The target is a thiol-disulfide isomerase from Tsukamurella.

Target sequence: MAVITLLTREGCGMCARAHDELTALRAEVPFDYEQVDVDAPGNTELRGEYGDMLPVVLLDGSTHSYWEVDVRRLRADLAT

Starting antibody Fv, numbered sequentially along each chain: VH: QVQLQQPGTDLVKPGASVKLSCKASGYTFTKYLMHWVKQRPGQGLEWIGNIFPKLGLVNQNEKFKNKATLTVDKSSSTAYMHLSSLTSEDSAVYYCAINYNDTTYWGQGTTLTVSS VL: DIVMTQSQKFMSTSVGDRVSVTCKASQNINTELAWYQQKPGQSPKALIYSTSNRHSGVPDRFTGSGSGTDFTLTISDVQSEDLTEYFCEQKYSPLSTFGGGTKLEIK

A model of the two together, with the target as the first chain:
Amino acid sequence: MAVITLLTREGCGMCARAHDELTALRAEVPFDYEQVDVDAPGNTELRGEYGDMLPVVLLDGSTHSYWEVDVRRLRADLAT
Amino acid sequence: QVQLQQPGTDLVKPGASVKLSCKASGYTFTKYLMHWVKQRPGQGLEWIGNIFPKLGLVNQNEKFKNKATLTVDKSSSTAYMHLSSLTSEDSAVYYCAINYNDTTYWGQGTTLTVSS
Amino acid sequence: DIVMTQSQKFMSTSVGDRVSVTCKASQNINTELAWYQQKPGQSPKALIYSTSNRHSGVPDRFTGSGSGTDFTLTISDVQSEDLTEYFCEQKYSPLSTFGGGTKLEIK
Repeated sequence: MAVITLLTREGCGMCARAHDELTALRAEVPFDYEQVDVDAPGNTELRGEYGDMLPVVLLDGSTHSYWEVDVRRLRADLAT
Repeated sequence: QVQLQQPGTDLVKPGASVKLSCKASGYTFTKYLMHWVKQRPGQGLEWIGNIFPKLGLVNQNEKFKNKATLTVDKSSSTAYMHLSSLTSEDSAVYYCAINYNDTTYWGQGTTLTVSS
Repeated sequence: DIVMTQSQKFMSTSVGDRVSVTCKASQNINTELAWYQQKPGQSPKALIYSTSNRHSGVPDRFTGSGSGTDFTLTISDVQSEDLTEYFCEQKYSPLSTFGGGTKLEIK
């Protein structure tokens, strides 16, 4: 099963929207889904690398989109 | 099939440190977050944190930020939790767990006893 | 942190009864709530994901319901093996939290 990981931040409106979109998509297409808080202790390099691009969607650990969920492309990639 | 193997027991002295292990098999280790959960005798489940092995990224309960350090060894598909400055409050069963295919798989747990 | 509250630590019931275990979140978690069963000396076992979806192999007598902040695990026709402990967990936040647990006991 494919794995989606959302890089997120507390208080980020676009991140909350991305989470809602991914959970809605998950009702239609099976995938595993978890989130990572970029501000968590120990994530200093993550903050530097991704902090200005949130939310970041990872598909199987690889960057799929920045700032938003590319729902159409993600749905197509999950169908393969 | 998914398996998370943990040592059954560990006995340590107060003030010491310990490194608990969780060896994973049956899935792609680097794709899934590894979770750690504490359960004191007769108590509920307390989430400690998780680690994303591919990138080394963590989420962690603030309560444990000065107690627990999460790491992985990707080459052996093994997750580790280092617990420092042990007290009797740290005596518990420690589980590793993953969310895989809409369910949660749990290790058998390591019973840590901090004995004076 | 999102606090998950299972207000009843213990509940008495009888085989064949219908019992409901409740779980309350300190904020809206949509439907991102899981239920676990734990027997003495064992690891937790997943029962319900996303509030109402039974995991494969979980008997039909287990049903989950709720949304937002109020969630319920209902066990119809309680069996003797169901007289154990149940935990809820929110998966809405990257920082997961569990409820305190509810032990079902024989009346």

All structures and binding effects described here are computed, and none has been tested by experiment.

The first trial changes light-chain proline 94 to leucine, and the binder is expected to bind less tightly. Pro94, in CDR-L3, rests against Gln35 and Asp37 on a target strand. Leucine keeps these contacts and adds the target's Val36, but light-chain Glu32 loses its hydrogen bond to target His19, and heavy-chain Val58 leaves target Gly42. Proline's rigidity may matter more than the extra packing, and it stays.

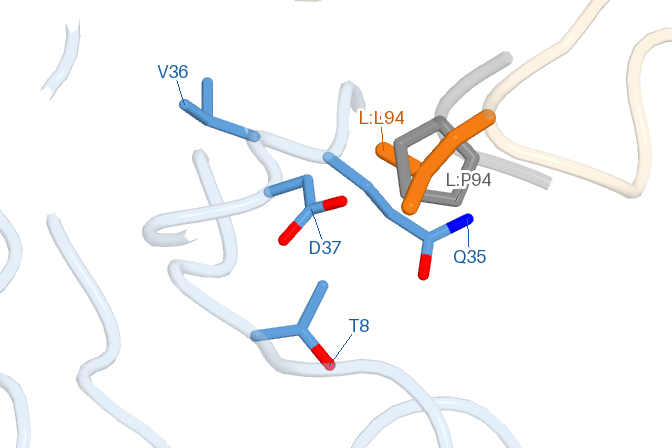
Light-chain proline 94 (gray) to leucine (orange), with target Gln35, Val36 and Asp37 in blue. Dashes in these pictures mark polar contacts in a single prediction; the text goes by what most predictions agree on, which may be fewer bonds.

Predicted binding with light-chain proline 94 to aspartate worsens sharply. The model gives no reliable pose, so there are no new contacts to read. A plausible cause is that the mutation both removes the ring's restraint on the loop and brings a negative charge toward target Asp37. Proline again stays.

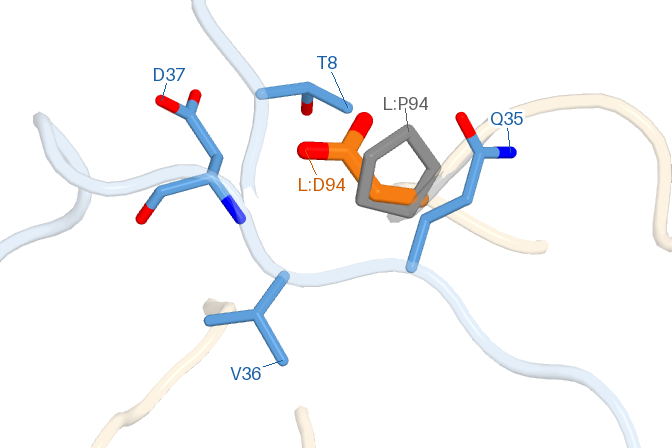
Light-chain proline 94 to aspartate, with target Gln35, Val36 and Asp37.

Next to the running best, the heavy-chain valine 58 to glycine variant is predicted to bind better. This CDR-H2 residue hydrogen-bonds through its backbone to Asn43 in a target loop. Glycine keeps that bond and gives up valine's packing against target Gly42, so the contacts alone do not explain the gain. Perhaps a side chain that branches so close to the backbone is awkward here. Gly58 is carried forward.

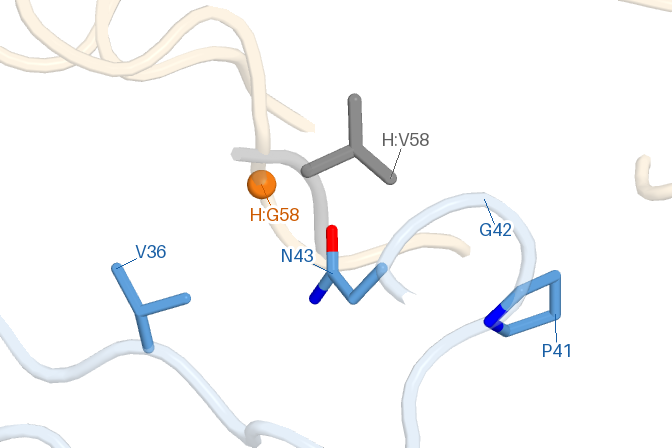
Heavy-chain valine 58 to glycine, with target Pro41, Gly42 and Asn43.

The next trial combines heavy-chain glycine 58 to aspartate, heavy-chain asparagine 101 to tyrosine and light-chain serine 93 to valine. Predicted affinity falls far below the running best. Asp58 keeps the backbone bond to target Asn43, Tyr101 in CDR-H3 adds a hydrogen bond to the backbone of target Met1, and Val93, like serine, only grazes target Gln35. Among other shifts, heavy-chain Tyr32 and Asn59 lose their bonds to the target backbone at Met1 and Gln35, respectively. No single mutation can be blamed, and none is kept.

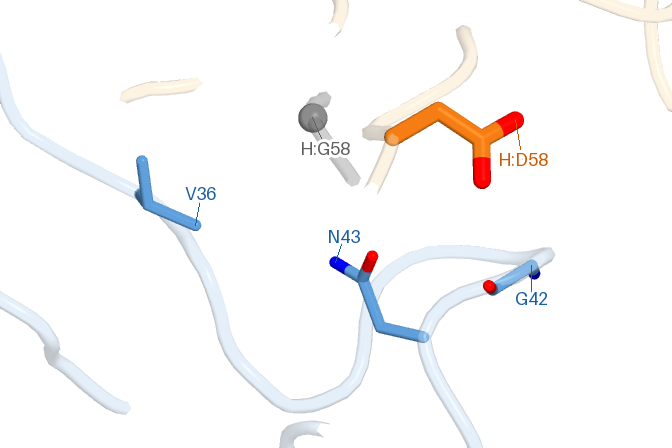
Heavy-chain glycine 58 to aspartate, with target Val36, Gly42 and Asn43.

Heavy-chain glycine 58 to arginine has essentially no computed effect on binding. The backbone bond to target Asn43 persists, and the long side chain finds no partner of its own. The position evidently has room, which suggests that size alone was not valine's problem. Gly58 remains.

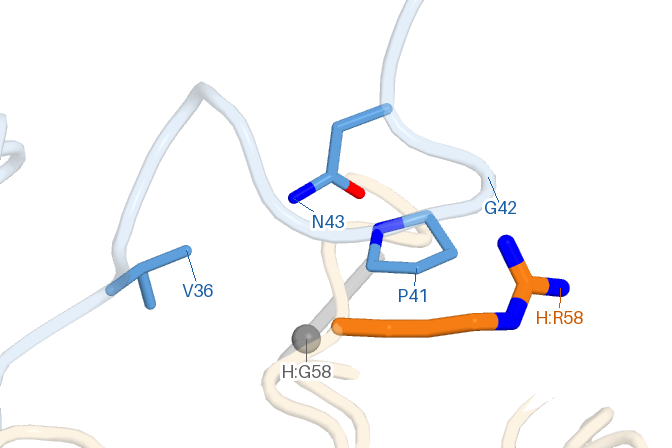
Heavy-chain glycine 58 to arginine, with target Pro41, Gly42 and Asn43.

With heavy-chain asparagine 59 to tyrosine, the binder is expected to bind far less tightly. Asn59, in CDR-H2, hydrogen-bonds to the target backbone at Gln35 and Asp37 while lying against Val36. Tyrosine loses all of this and merely brushes target Ala40, and heavy-chain Phe52 comes away from target Thr5. A small amide can both donate to and accept from an exposed strand backbone, in a geometry that a bulky ring probably cannot reproduce. Asn59 is retained.

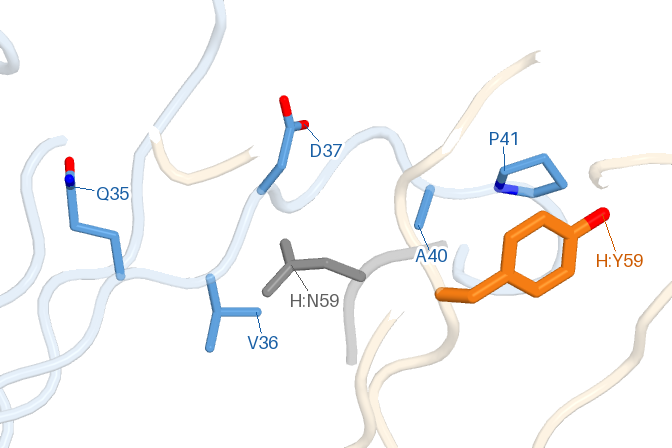
Heavy-chain asparagine 59 to tyrosine, with target Gln35, Val36, Asp37 and Ala40.

Predicted binding with heavy-chain asparagine 101 to histidine holds. Both residues lie against target Met1 and use their backbone to hydrogen-bond to target Asp32, an interaction that needs no particular side chain. Heavy-chain Tyr32 loses its bond to the Met1 backbone at no evident cost. The running best is unchanged.

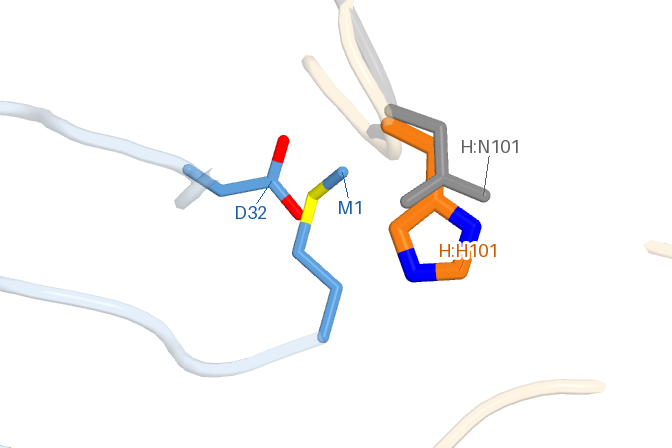
Heavy-chain asparagine 101 to histidine, with target Met1 and Asp32.

Compared with the running best, the light-chain serine 93 to glycine variant binds about equally well in the model. Either residue makes only glancing contact with target Gln35, so there is little to lose. Light-chain Glu32 and Tyr92 stop packing against target His19, which hints that this packing contributes little. Serine stays.

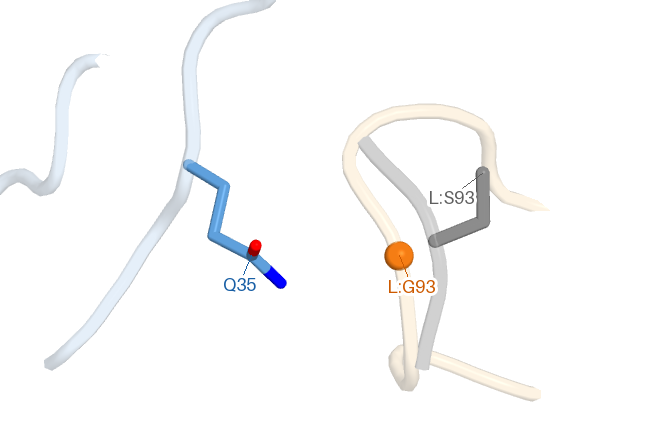
Light-chain serine 93 to glycine, with target Gln35.

For light-chain tyrosine 92 to isoleucine, predicted affinity stays level with the running best. This CDR-L3 residue loses its ring contact with His19 on a target helix but keeps its backbone hydrogen bond to target Gln35. The backbone seems to be the useful part, and the mutation is not adopted.

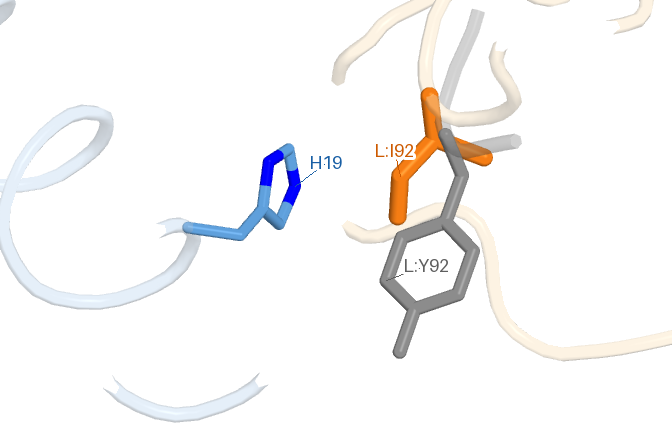
Light-chain tyrosine 92 to isoleucine, with target His19.

Light-chain glutamate 32 to asparagine has an unfavorable computed effect on binding. Glu32, in CDR-L1, both touches and hydrogen-bonds to target His19, whereas the shorter, neutral asparagine only skims target Thr23. Light-chain Tyr92 picks up a backbone bond to His19, and heavy-chain Tyr32 loses its bond to target Asp32. Glutamate's reach and carboxylate probably suit the histidine better, and it is kept.

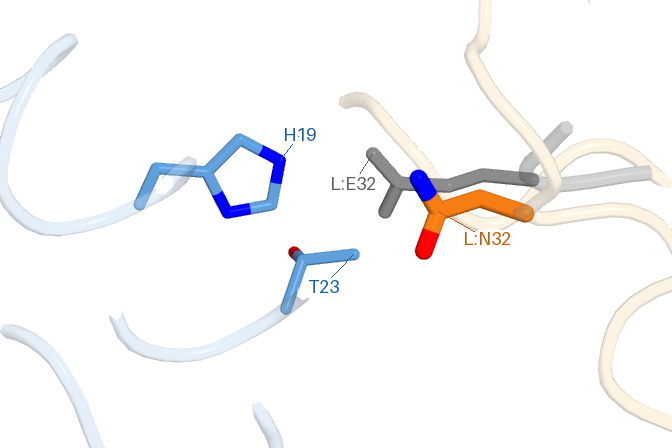
Light-chain glutamate 32 to asparagine, with target His19 and Thr23.

With heavy-chain lysine 31 to serine, phenylalanine 52 to leucine and aspartate 102 to lysine together, the binder is expected to bind more tightly. In CDR-H1, Ser31 replaces a salt bridge to target Asp60 with a hydrogen bond to that residue's backbone. In CDR-H2, Leu52 only grazes target Thr5, where phenylalanine packed, and nearby Lys54 gains a hydrogen bond to target Ser62. In CDR-H3, Lys102 gives up a salt bridge to target Arg26 but escapes the like charge of target Asp32, keeps its backbone bond to that residue, and lies against target Met1 and Pro30. The trial cannot apportion credit, and all three mutations go forward.

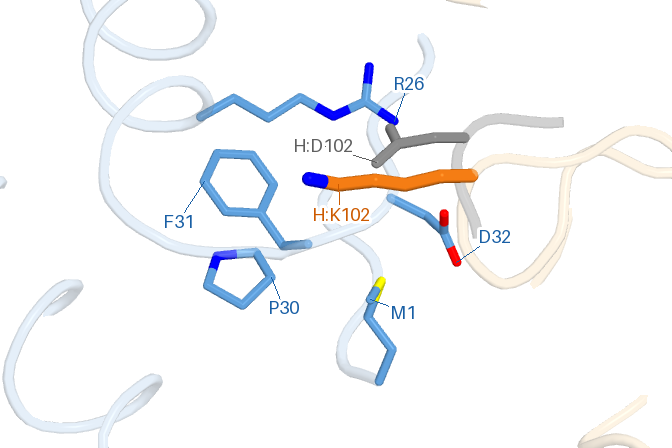
Heavy-chain aspartate 102 to lysine, with target Met1, Arg26, Pro30 and Asp32.

Modeled binding with heavy-chain tyrosine 32 to arginine is about the same. In this CDR-H1 position, arginine preserves tyrosine's bond to the target's Met1 backbone and its packing on Val3, and adds a salt bridge to target Asp32. However, heavy-chain His35 and Asn99 lose their hydrogen bonds to target Glu34, and heavy-chain Ser31 loses its bond to target Asp60. Gains and losses may simply cancel, and Tyr32 stays.

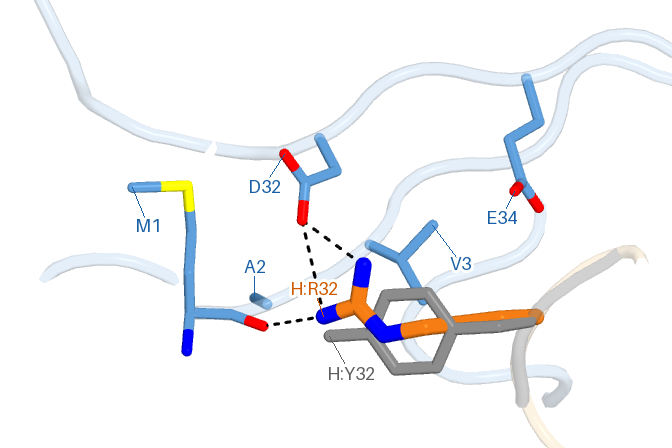
Heavy-chain tyrosine 32 to arginine, with target Met1, Val3, Asp32 and Glu34.

Against the running best, the heavy-chain leucine 57 to alanine variant is predicted to bind better. Leu57, in CDR-H2, touches target Val36, Asn43 and Leu46. Alanine keeps only the contact with Leu46, while heavy-chain Leu55 now settles against target Leu58. A smaller nonpolar side chain may let the loop seat more comfortably on this hydrophobic surface. Ala57 joins the running best.

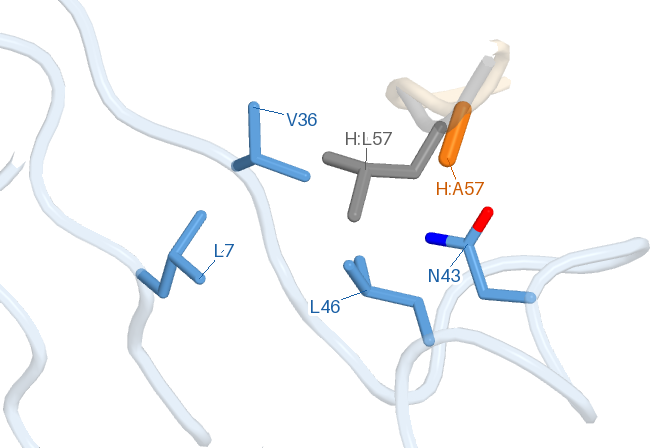
Heavy-chain leucine 57 to alanine, with target Leu7, Val36, Asn43 and Leu46.

For heavy-chain lysine 102 to aspartate, predicted affinity does not depart from the running best. The reversion trades packing on target Met1 and Pro30 for the original salt bridge to Arg26 and the unfavorable closeness to Asp32, with the backbone bond intact. Since either charge serves, the earlier combined gain probably owes more to heavy-chain position 31, 52 or both, although the background now differs. Lys102 remains.

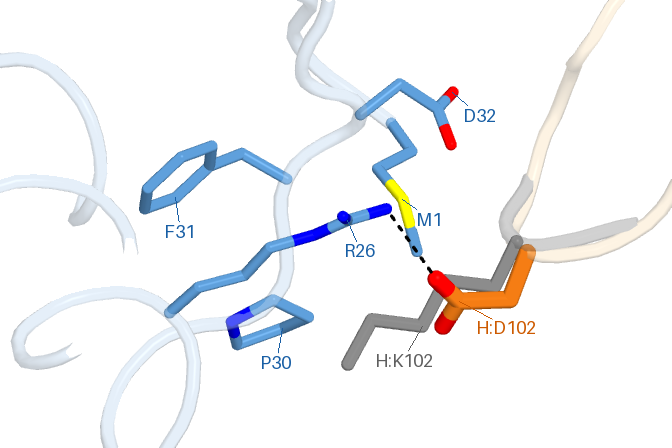
Heavy-chain lysine 102 to aspartate, with target Met1, Arg26, Pro30 and Asp32.

The computed effect of heavy-chain glycine 58 to serine is neutral. The backbone bond to target Asn43 survives, and the hydroxyl adds no contact. Heavy-chain Leu55 slips off target Leu58 without a clear penalty, so that contact alone is unlikely to explain the benefit of Ala57. Glycine is kept.

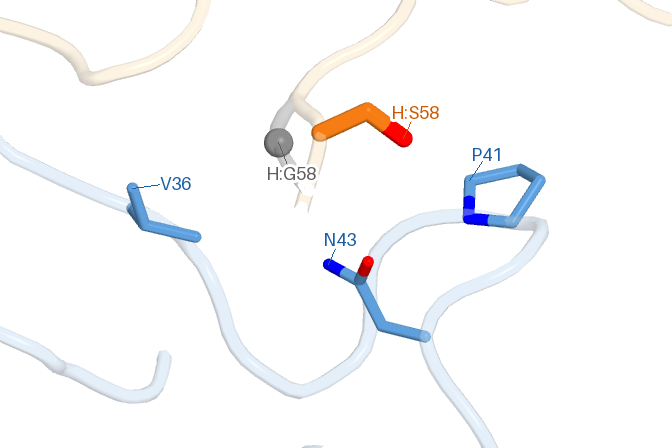
Heavy-chain glycine 58 to serine, with target Val36, Pro41 and Asn43.

With heavy-chain alanine 57 to glutamine, glycine 58 to valine and lysine 102 to aspartate combined, the binder is expected to bind much less tightly. Gln57 leaves target Leu46 and only brushes Gly42 and Asn43, and heavy-chain Leu55 loses target Leu58. Val58 keeps its backbone bond, while Asp102 again sits between target Arg26 and Asp32. Because Asp102 was neutral alone, suspicion falls on the CDR-H2 pair, with a polar residue replacing a hydrophobic contact beside the previously disfavored valine. The set is discarded.

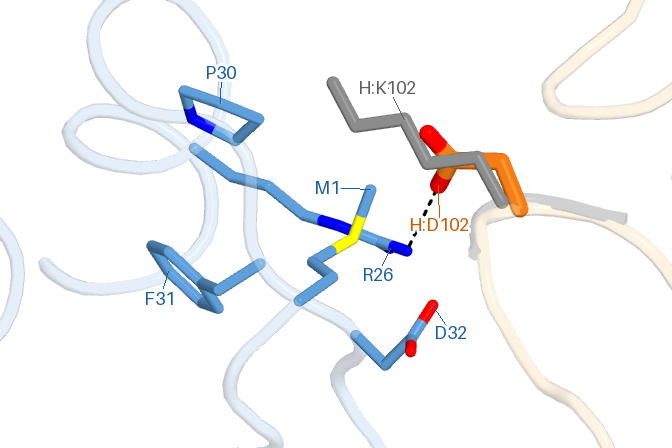
Heavy-chain lysine 102 to aspartate, one of this trial's mutations, with target Met1, Arg26, Pro30 and Asp32.

Predicted binding with heavy-chain asparagine 101 to arginine holds steady. Arginine keeps the backbone bond to target Asp32 and restores packing against target Met1, but forms no salt bridge. As with histidine, the side chain seems to matter little, and Asn101 stays.

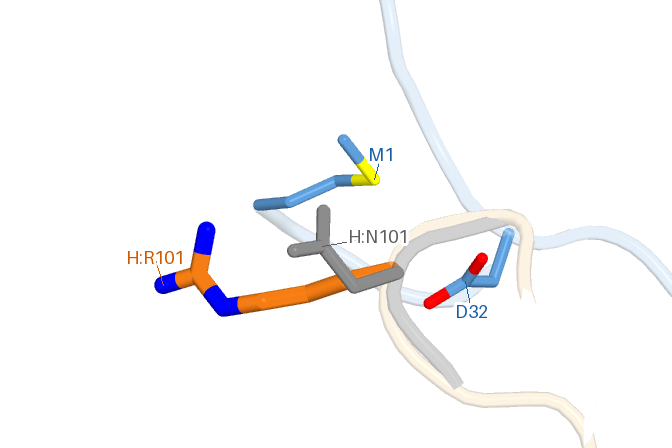
Heavy-chain asparagine 101 to arginine, with target Met1 and Asp32.

The best design overall carries heavy-chain Ser31, Leu52, Ala57, Gly58 and Lys102 with the original light chain. It is predicted to bind far better than the starting design, with a confidently modeled interface.

Its sequence is: VH: QVQLQQPGTDLVKPGASVKLSCKASGYTFTSYLMHWVKQRPGQGLEWIGNILPKLGAGNQNEKFKNKATLTVDKSSSTAYMHLSSLTSEDSAVYYCAINYNKTTYWGQGTTLTVSS VL: DIVMTQSQKFMSTSVGDRVSVTCKASQNINTELAWYQQKPGQSPKALIYSTSNRHSGVPDRFTGSGSGTDFTLTISDVQSEDLTEYFCEQKYSPLSTFGGGTKLEIK

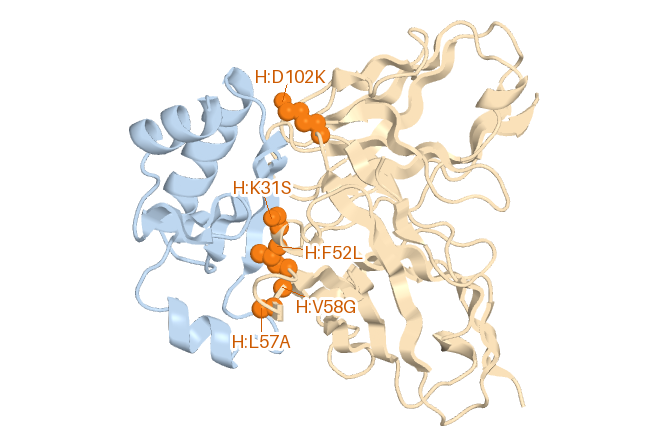
The whole final complex, with the target in pale blue, the binder in pale orange and the side chains that differ from the start as orange spheres.

The predictions favor a binder that follows the target's strand from Asp32 to Asp37 with well-placed hydrogen bonds. The clearest preferences are a small amide at heavy-chain 59 for the strand backbone, proline at light-chain 94 against target Gln35 and Asp37, and glutamate at light-chain 32 to reach the helix at His19. Heavy-chain His35 and Asn99 supply polar partners for target Glu34, though neither was mutated. Near target Leu46, the models prefer a small nonpolar residue at heavy-chain 57. Heavy-chain Ser31 and Leu52 are favored only as part of a combination.

Heavy-chain 58, 101 and 102 and light-chain 92 hydrogen-bond through their backbones and accept varied side chains. Glycine, serine and arginine all do about equally well at heavy-chain 58, and either charge serves at 102. The predictions argue against a bulky ring at heavy-chain 59, valine at heavy-chain 58, a short neutral residue at light-chain 32, and leucine or especially aspartate at light-chain 94. They also give little reason to pursue extra contacts or salt bridges for their own sake, since every gain in predicted binding here comes with the loss of some existing contact.